The starting design is a 69-residue helical minibinder directed at protein SRC2 from rosids.

Target sequence: MEQRTLKLKLISAKDLKDVNFISKMDVYAVVSLQGDDSHGKQKTKTKVAKDCGTHPTWNFPMKFTLDELLLNRLSLEFKLVCDRSLGDKDIGQVVVPVKELFDSVAAAAADPNSMKFIAYQVRKPSGKPKGELHFSYKFGDKVPFPVTAARREGL

Starting binder sequence: NDSDENYTPQQLAAAILYELIDPYAKRFDSLTPEEREILIMLLRMFIALSEDEAANRKMRKILREVEAQ

Here is the predicted structure of the unmutated complex.
Amino acid sequence: MEQRTLKLKLISAKDLKDVNFISKMDVYAVVSLQGDDSHGKQKTKTKVAKDCGTHPTWNFPMKFTLDELLLNRLSLEFKLVCDRSLGDKDIGQVVVPVKELFDSVAAAAADPNSMKFIAYQVRKPSGKPKGELHFSYKFGDKVPFPVTAARREGL
Amino acid sequence: NDSDENYTPQQLAAAILYELIDPYAKRFDSLTPEEREILIMLLRMFIALSEDEAANRKMRKILREVEAQ
């Protein structure tokens, strides 16, 4: 069984939908790994970017443990939320296939120890696009998994 | 313009009052007497304008807590 760490820094968002009428938004993000519960639920909440309006900055590091056999089924969900004491309000989300992040690093022939910067378009609850989410990431070392000769012949 | 953002005037007023209430609710345990009176006024205005029963229930709970001080 091959496992690998995904290290991610959630940097910032810009040009988000402003869900307030008169006050600047306070914004946080909830980032979760979807598609594998074998390592427990993997969910991280950032600090609140207070008084940030439509341009939160967090620079918030986080880690996920990935089963490489499930790469094609794994996704990261980034939920952006306006922090309100009487009830939070959804701003938007980004859903990123983990395979897409993995292939992007492989195609660039990148050093596994270097962070790759990427931006994704934010989707409002309506499904319409508004704003961008910026993060950096890298994949850590994997635990080797023995490959049987029979599987190699079937390739 | 986003078609999922249609508000009646009454809904808009309630949303604005919610935003005025929120800073006081965040500092509830440290409000001055003057701030408590402002919060009471805003809560009463929200409850009078809002047709959202879930929100009104929360606001009435807060109103009872502030008035008990």
């Amino acid at each position: 069984m091959e496992q690998r760490t995904l290290k991610l820094k959630l940097i910032s968002a810009k040009d988000l939908k402003d869900v307030n009428f008169i006050s600047k938004m306070d914004v946080y993000a909830v980032v979760s790994l979807q598609g594998d519960d074998s390592h427990g639920k993997q969910k991280t909440k950032t600090k609140v970017a207070k008084d940030c309006g439509t341009h939160p900055t967090w620079n918030f590091p986080m880690k996920f443990t990935l089963d490489e056999l499930l790469l094609n089924r794994l996704s990261l969900e980034f939920k952006l939320v306006c922090d309100r004491s009487l009830g939070d309000k959804d701003i938007g989300q980004v859903v990123v296939p983990v395979k897409e992040l993995f292939d992007s690093v492989a195609a660039a022939a990148a050093d596994p120890n270097s962070m790759k910067f990427i931006a994704y378009q934010v989707r409002k609850p309506s499904g319409k696009p508004k704003g961008e989410l910026h993060f950096s990431y890298k994949f850590g070392d994997k635990v080797p998994f023995p490959v049987t000769a029979a599987r190699r012949e079937g390739l | 313009n986003d078609s999922d953002e249609n508000y009646t005037p009454q809904q808009l007023a309630a949303a604005i009052l919610y935003e005025l209430i929120d800073p006081y609710a965040k500092r509830f345990d440290s409000l001055t007497p003057e701030e408590r009176e402002i919060l009471i006024m805003l809560l009463r205005m929200f409850i009078a304008l809002s047709e959202d029963e879930a929100a009104n229930r929360k606001m009435r709970k807060i109103l009872r807590e502030v008035e008990a001080q």

The binder sits mainly across two target loops. Its Tyr7, Leu12, Ala15 and Ile16 gather around target Phe21, and its Leu20 rests against target Ile22. Binder Glu19 hydrogen-bonds to the target backbone from Phe21 to Ser23 and to the Ser23 side chain.

At the other loop, binder Tyr18 lies against target Arg84 and Leu86, binder Asp22 hydrogen-bonds to target Ser85, and helix 3 meets target Leu86. Salt bridges join binder Asp2 to target Lys124 and binder Lys26 to target Asp26. All structures and changes in binding described here are computed predictions, not measurements.

## Trial 1: S3D/A25M

With S3D/A25M, predicted affinity increases. In the binder's N-terminal loop, Ser3 has no lasting contact, whereas Asp3 forms a salt bridge with target Lys124. On helix 1, Met25 lies against target Ser85, which alanine only grazes. Binder Glu5 leaves target Lys17. Either new contact could contribute, and both mutations are kept in what becomes the current lead.

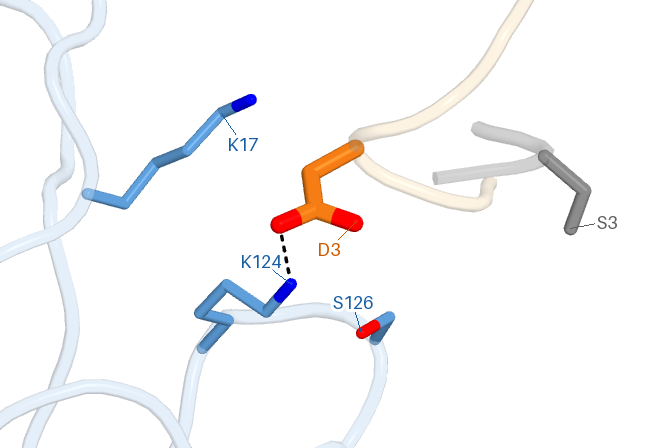
S3D near target Lys17, Lys124 and Ser126, with the old binder overlaid on the new pose (old side chain gray, new one orange, target residues blue). These views use one predicted model apiece and draw its polar contacts as dashes; some don't hold up in repeat predictions, and the text doesn't count them.

## Trial 2: Y18E/M59A

Y18E/M59A is a much better predicted binder. On helix 1, Glu18 gives up the tyrosine's hydrogen bonds to the backbone of target Leu86 and Gly87, but forms a salt bridge with target Arg84 and still touches Leu86. On helix 3, Ala59 keeps the methionine's contact with that leucine.

Binder Ile21, Phe46 and Lys58 now close around target Leu86, while binder Ile62 draws away. Trimming two bulky side chains may let the leucine settle in, with the charge pair adding attraction, though the two effects cannot be separated. Both mutations are carried forward.

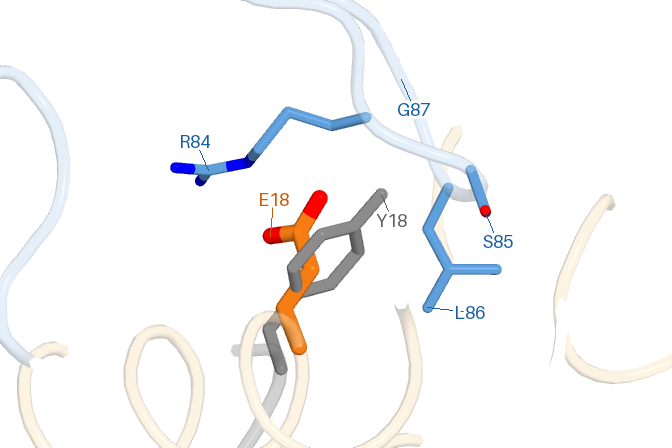
Y18E beside target Arg84, Ser85, Leu86 and Gly87.

## Trial 3: I16T/E19Q

I16T/E19Q is far less likely to bind, by the model. On helix 1, Thr16 meets target Ile22, which the isoleucine only brushes. Gln19 keeps the glutamate's backbone hydrogen bonds but loses the one to the target's Ser23 side chain. Binder Lys26 also loses the salt bridge and backbone hydrogen bond it makes with target Asp83 in the current lead. Losing these polar contacts may explain the drop, and neither mutation is kept.

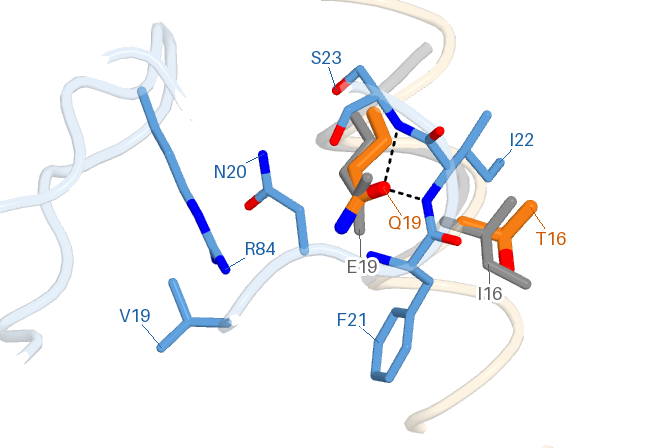
E19Q and I16T with target Val19 through Ser23 and Arg84.

## Trial 4: D3E/L12F

Predicted binding is about the same with D3E/L12F. Binder Glu3 loses the salt bridge to target Lys124 and only skims target Lys128. On helix 1, Phe12 lies against target Phe21 as leucine does, and binder Ile16 joins it. The changes may offset each other, or both may matter little. The current lead stands.

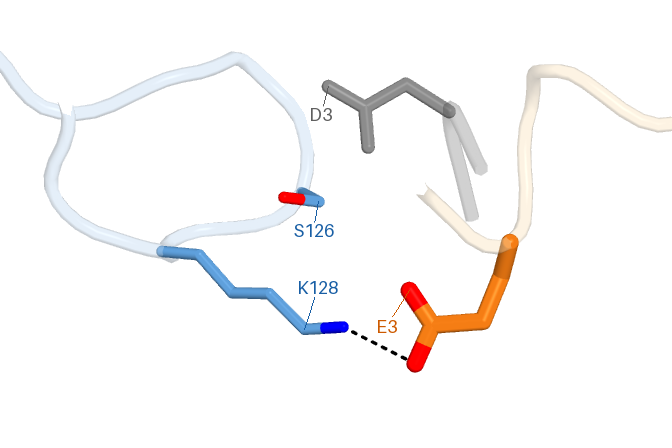
D3E near target Ser126 and Lys128, with the old binder overlaid on the new pose.

## Trial 5: A55R/I62L

A55R/I62L leaves predicted affinity essentially unchanged. Both positions are on helix 3, at the fringe of target Leu86. Arg55 makes fuller contact with that leucine and hydrogen-bonds to the backbone of target Gly87 and Asp88, but brings positive charge close to target Arg84. Leu62 stays as peripheral as isoleucine.

Elsewhere, binder Asp3 gains a hydrogen bond to target Ser126, and binder Lys26 settles against target Asp83. Repulsion between the arginines may cancel the added contacts, and the pair is not adopted.

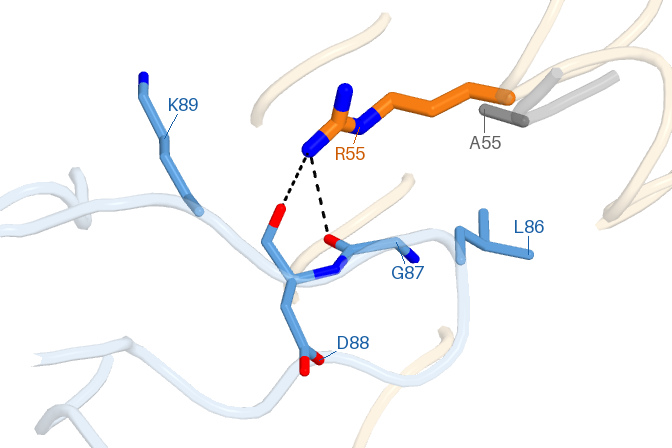
A55R alongside target Leu86, Gly87, Asp88 and Lys89.

## Trial 6: E19Q

With E19Q alone, predicted affinity decreases sharply. Binder Gln19 still lies along target Asn20, Phe21 and Ile22, but no longer hydrogen-bonds to either the backbone or the side chain of target Ser23. Binder Lys26 loses its hydrogen bond to the backbone of target Asp83.

Glutamine is nearly the size of glutamate, so the cause is probably chemical. A carboxylate offers two charged acceptor oxygens to a loop's NH and hydroxyl groups, while an amide is neutral and replaces one oxygen with a donor. Glu19 stays.

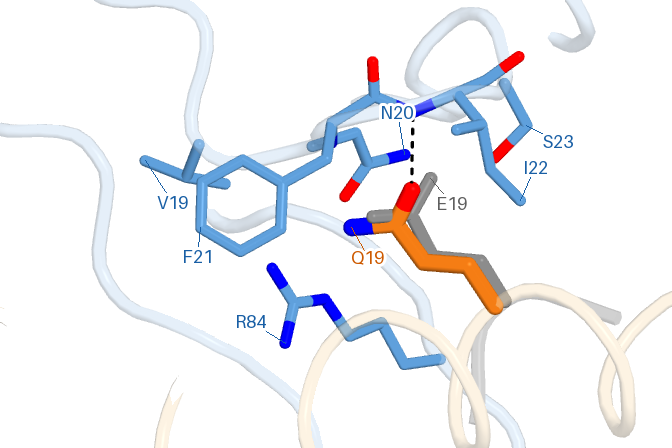
E19Q against target Val19 through Ser23 and Arg84.

## Trial 7: E19Q/D22L

E19Q/D22L is a much poorer predicted binder. Binder Gln19 gains a hydrogen bond to target Asn20 but again loses those to target Ser23. One helical turn along, Leu22 touches target Arg84 and cannot make the aspartate's hydrogen bonds to target Ser85. Binder Lys26 loses its polar links to target Asp83, and binder Ala59 leaves target Leu86.

E19Q is costly by itself, so the leucine's share is unclear. Both mutations are dropped.

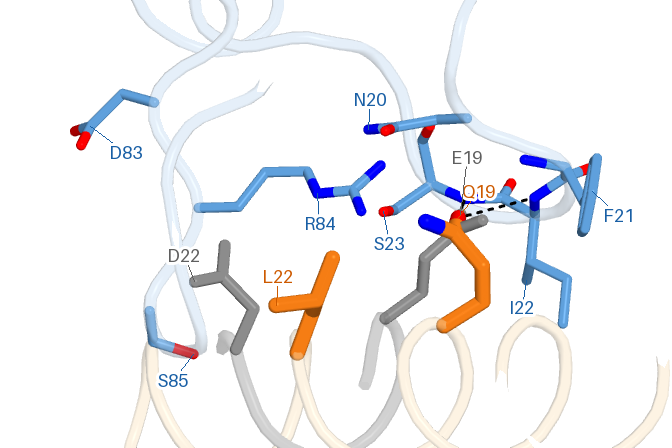
E19Q and D22L with target Asn20 through Ser23 and Asp83 through Ser85.

## Trial 8: M25A

M25A makes predicted binding stronger. Restoring the original alanine leaves this binder position only just touching target Ser85, while neighboring binder Lys26 gains closer contact with target Asp83. A long, flexible methionine may gain little from a small polar serine and may hinder the lysine. The result also casts doubt on Met25 as the source of the gain in trial 1, although the surrounding design has since changed. This variant becomes the current lead.

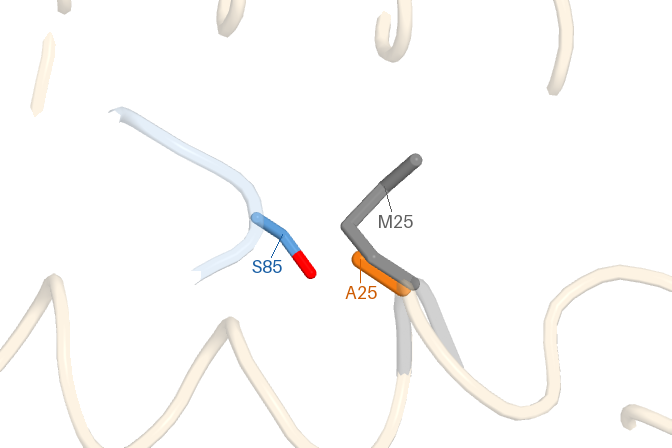
M25A next to target Ser85.

## Trial 9: D2Y/E19Q

For D2Y/E19Q, predicted affinity decreases. In the current lead, the binder's loop residue Asp2 only grazes target Lys17 and Lys128. Tyr2 instead lies against target Asn20 and Phe21 and hydrogen-bonds to their backbone. Binder Gln19 again lacks the bonds to target Ser23.

The loss is milder than with E19Q alone, so the tyrosine may partly compensate, but that comparison spans different leads. Neither mutation is retained.

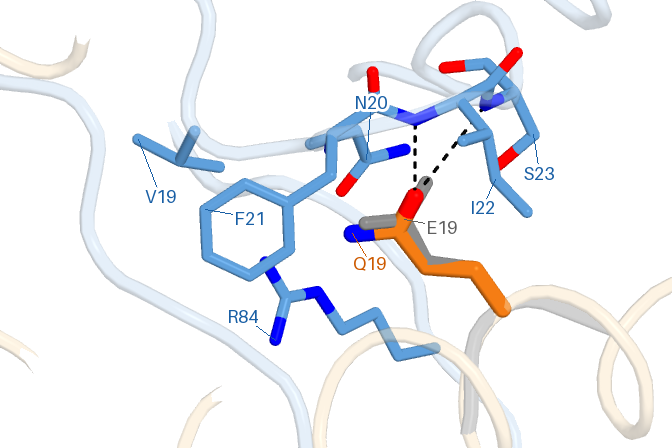
E19Q near target Val19 through Ser23 and Arg84.

## Trial 10: Y7G/A59Q

Predicted binding is much weaker with Y7G/A59Q. Glycine removes the ring that the binder's N-terminal loop lays against target Phe21, and probably loosens that loop. Binder Gln59 still touches target Leu86, but binder Phe46 on helix 2 no longer does, perhaps because the larger, polar glutamine crowds the site. Both hydrophobic patches are disturbed, so either mutation could be responsible. The current lead is unchanged.

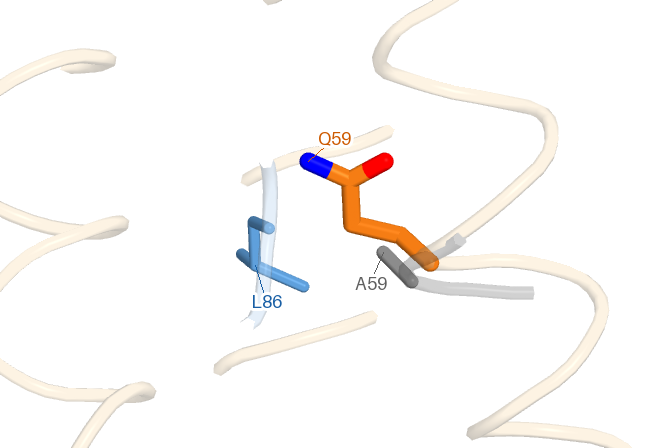
A59Q beside target Leu86.

## Trial 11: Y7F/L12M

Y7F/L12M is about as likely to bind as the current lead, by the model. Binder Phe7 and Met12 both keep their predecessors' contact with target Phe21, and binder Ile16 moves in against it too. This patch seems to need nonpolar cover more than an exact shape or the tyrosine hydroxyl. The mutations are not carried forward.

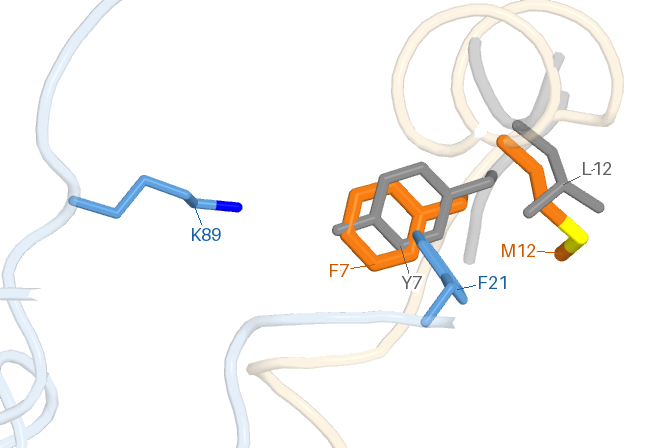
Y7F with target Phe21 and Lys89.

## Trial 12: E19Y/D22L

E19Y/D22L is far less likely to bind, by the model. The variant cannot be placed reliably on the target, so its contacts are unknown. Helix 1 loses both the carboxylate that holds target Phe21 through Ser23 and the one that holds target Ser85. Tyrosine and leucine are presumably poor substitutes for these acceptors, and both are discarded.

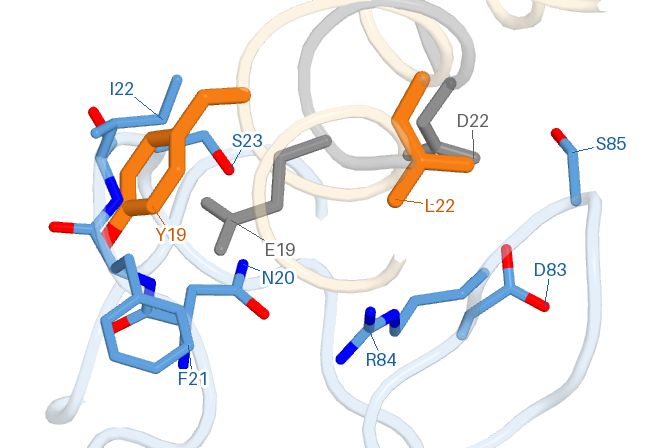
E19Y and D22L overlaid on the earlier design's pose, with target Asn20 through Ser23 and Asp83 through Ser85.

## Trial 13: Y7F/I16V

Predicted affinity holds roughly steady with Y7F/I16V. Binder Phe7 again takes the tyrosine's place against target Phe21. Binder Val16 rests on target Ile22, which the isoleucine hardly reaches. Both substitutions preserve nonpolar character, which may be why they are tolerated. The current lead remains.

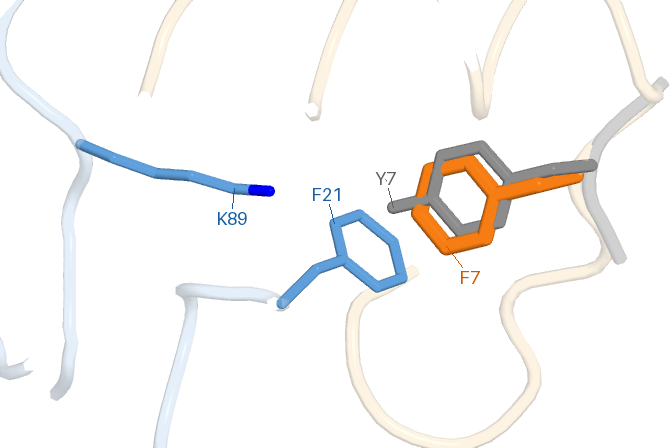
Y7F near target Phe21 and Lys89.

## Trial 14: E19G/A25K

With E19G/A25K, predicted affinity decreases greatly. No dependable pose emerges to explain the loss. Glycine removes the binder side chain that grips target Phe21 through Ser23 and tends to destabilize a helix, while lysine adds length and charge where the binder's alanine skims target Ser85. Earlier results make position 19 the likelier cause. Neither mutation is kept.

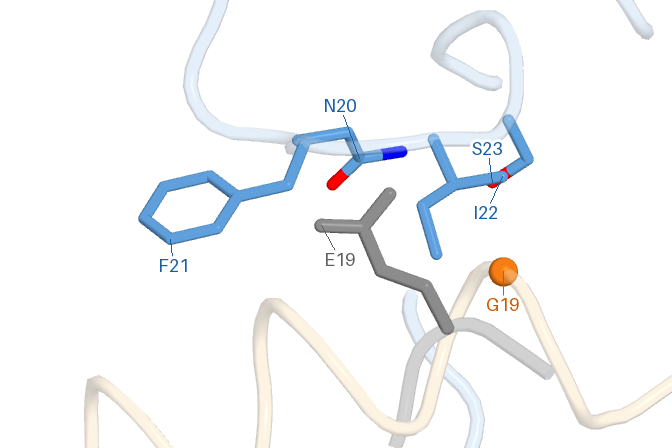
E19G with target Asn20, Phe21, Ile22 and Ser23.

## Trial 15: D3E/E19Q

D3E/E19Q gives much weaker predicted binding. Binder Glu3 loses the salt bridge to target Lys124 and finds no stable partner, and binder Gln19 again loses the hydrogen bonds to target Ser23. Since D3E is tolerated in trial 4 and E19Q alone is damaging, the glutamine probably accounts for most of the drop. The current lead stays.

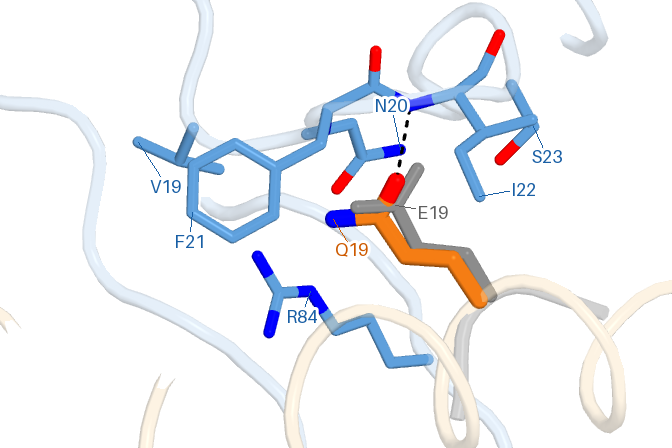
E19Q facing target Val19 through Ser23 and Arg84.

## Trial 16: D3Y

D3Y is neither a better nor a poorer predicted binder. Binder Tyr3 makes no persistent target contact, so the salt bridge to target Lys124 disappears at no evident cost. An exposed charge pair on a flexible terminus is often worth little, and this one does not readily explain the gain in trial 1. Asp3 is retained.

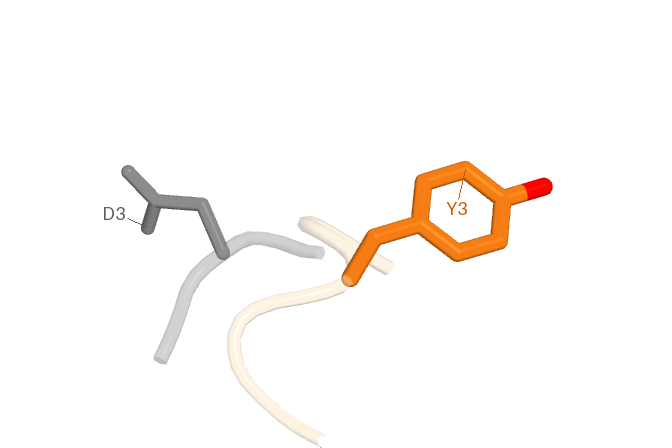
D3Y with the old binder overlaid on the new pose and no target residue near enough to draw.

## Trial 17: Y7E/E19T

Y7E/E19T is a poorer predicted binder. Binder Glu7 loses the tyrosine's contact with target Phe21, although binder Ile16 now touches that ring. The short Thr19 meets target Asn20 and has a backbone hydrogen bond to target Ser23, but does not reproduce the glutamate's network. The contacts do not explain why the loss is milder than with E19Q alone. Both mutations are set aside.

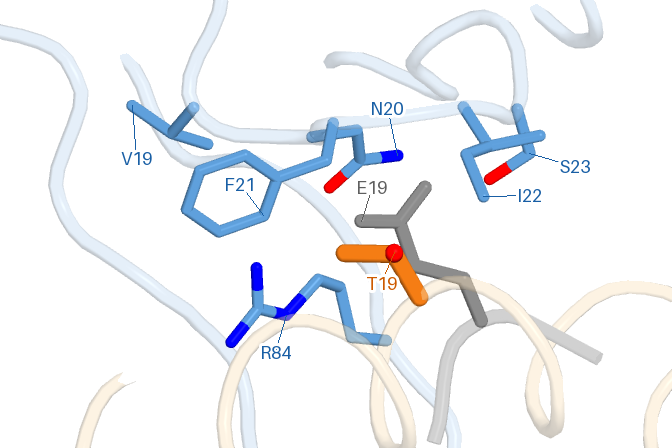
E19T near target Val19 through Ser23 and Arg84.

## Trial 18: D22A

D22A makes predicted binding far weaker. Binder Asp22 hydrogen-bonds to both the backbone and the side chain of target Ser85, which alanine merely brushes. Binder Ile21 also leaves target Leu86, and binder Lys26 loses its close fit and backbone hydrogen bond with target Asp83.

The mutation removes a negative charge near target Asp26, but any relief is evidently outweighed. The aspartate appears to position this loop for neighboring contacts, and it stays.

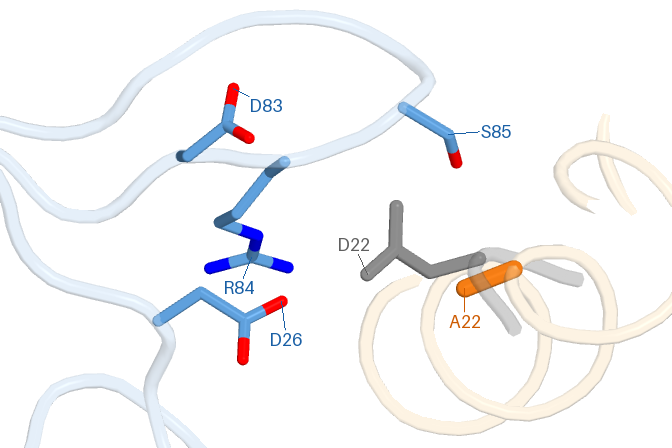
D22A with target Asp26, Asp83, Arg84 and Ser85.

## Trial 19: Y7F/A25V

Predicted binding hardly changes with Y7F/A25V. Binder Phe7 preserves the contact with target Phe21, and binder Val25 touches target Ser85 more fully than alanine does. As with methionine, extra contact with this serine brings no clear benefit. The current lead stands.

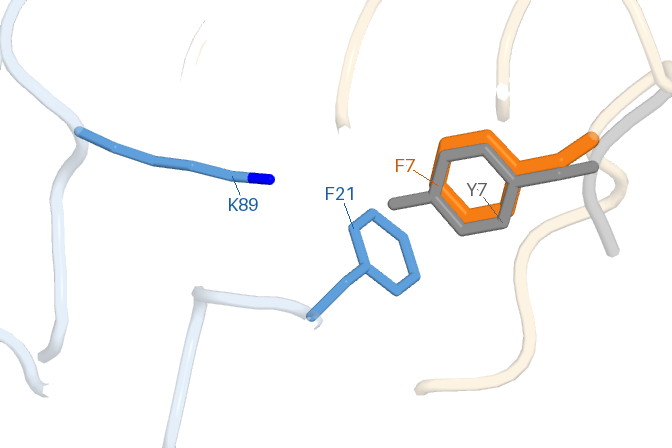
Y7F alongside target Phe21 and Lys89.

## The final design

The best design comes from trial 8 and differs from the start by S3D/Y18E/M59A. It is a much better predicted binder than the starting design, and its interface is modelled with confidence.

Final binder sequence: NDDDENYTPQQLAAAILEELIDPYAKRFDSLTPEEREILIMLLRMFIALSEDEAANRKARKILREVEAQ

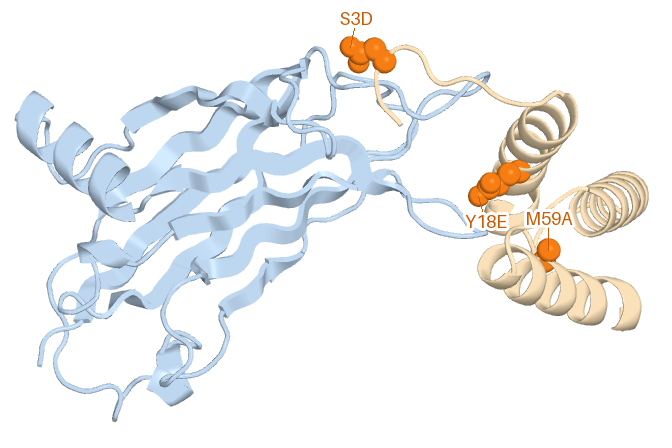
The final complex, with the target pale blue, the binder pale orange and the side chains that differ from the start as orange spheres.

## What the target wants

The predictions favor two carboxylates on binder helix 1: Glu19 for target Phe21 through Ser23, and Asp22 for target Ser85. Every variant that replaces either one has lower predicted affinity, even with glutamine at position 19. Nearby, binder Lys26 pairs with target Asp26 and Asp83, though it is never itself mutated.

They also favor nonpolar cover for two target side chains. Phe21 takes an aromatic ring at binder position 7, supported by Ala15 and by leucine, methionine or phenylalanine at 12. Leu86 fits among binder Ile21, Phe46, Lys58 and a small Ala59, with Glu18 pairing with target Arg84. The gain from Glu18 and Ala59 is known only for the pair.

Alanine is favored over methionine at binder position 25, valine seems tolerated there, and position 3 is permissive. The predictions argue against neutralizing either key carboxylate and, less certainly, against removing the ring at position 7 or placing a larger polar side chain at 59.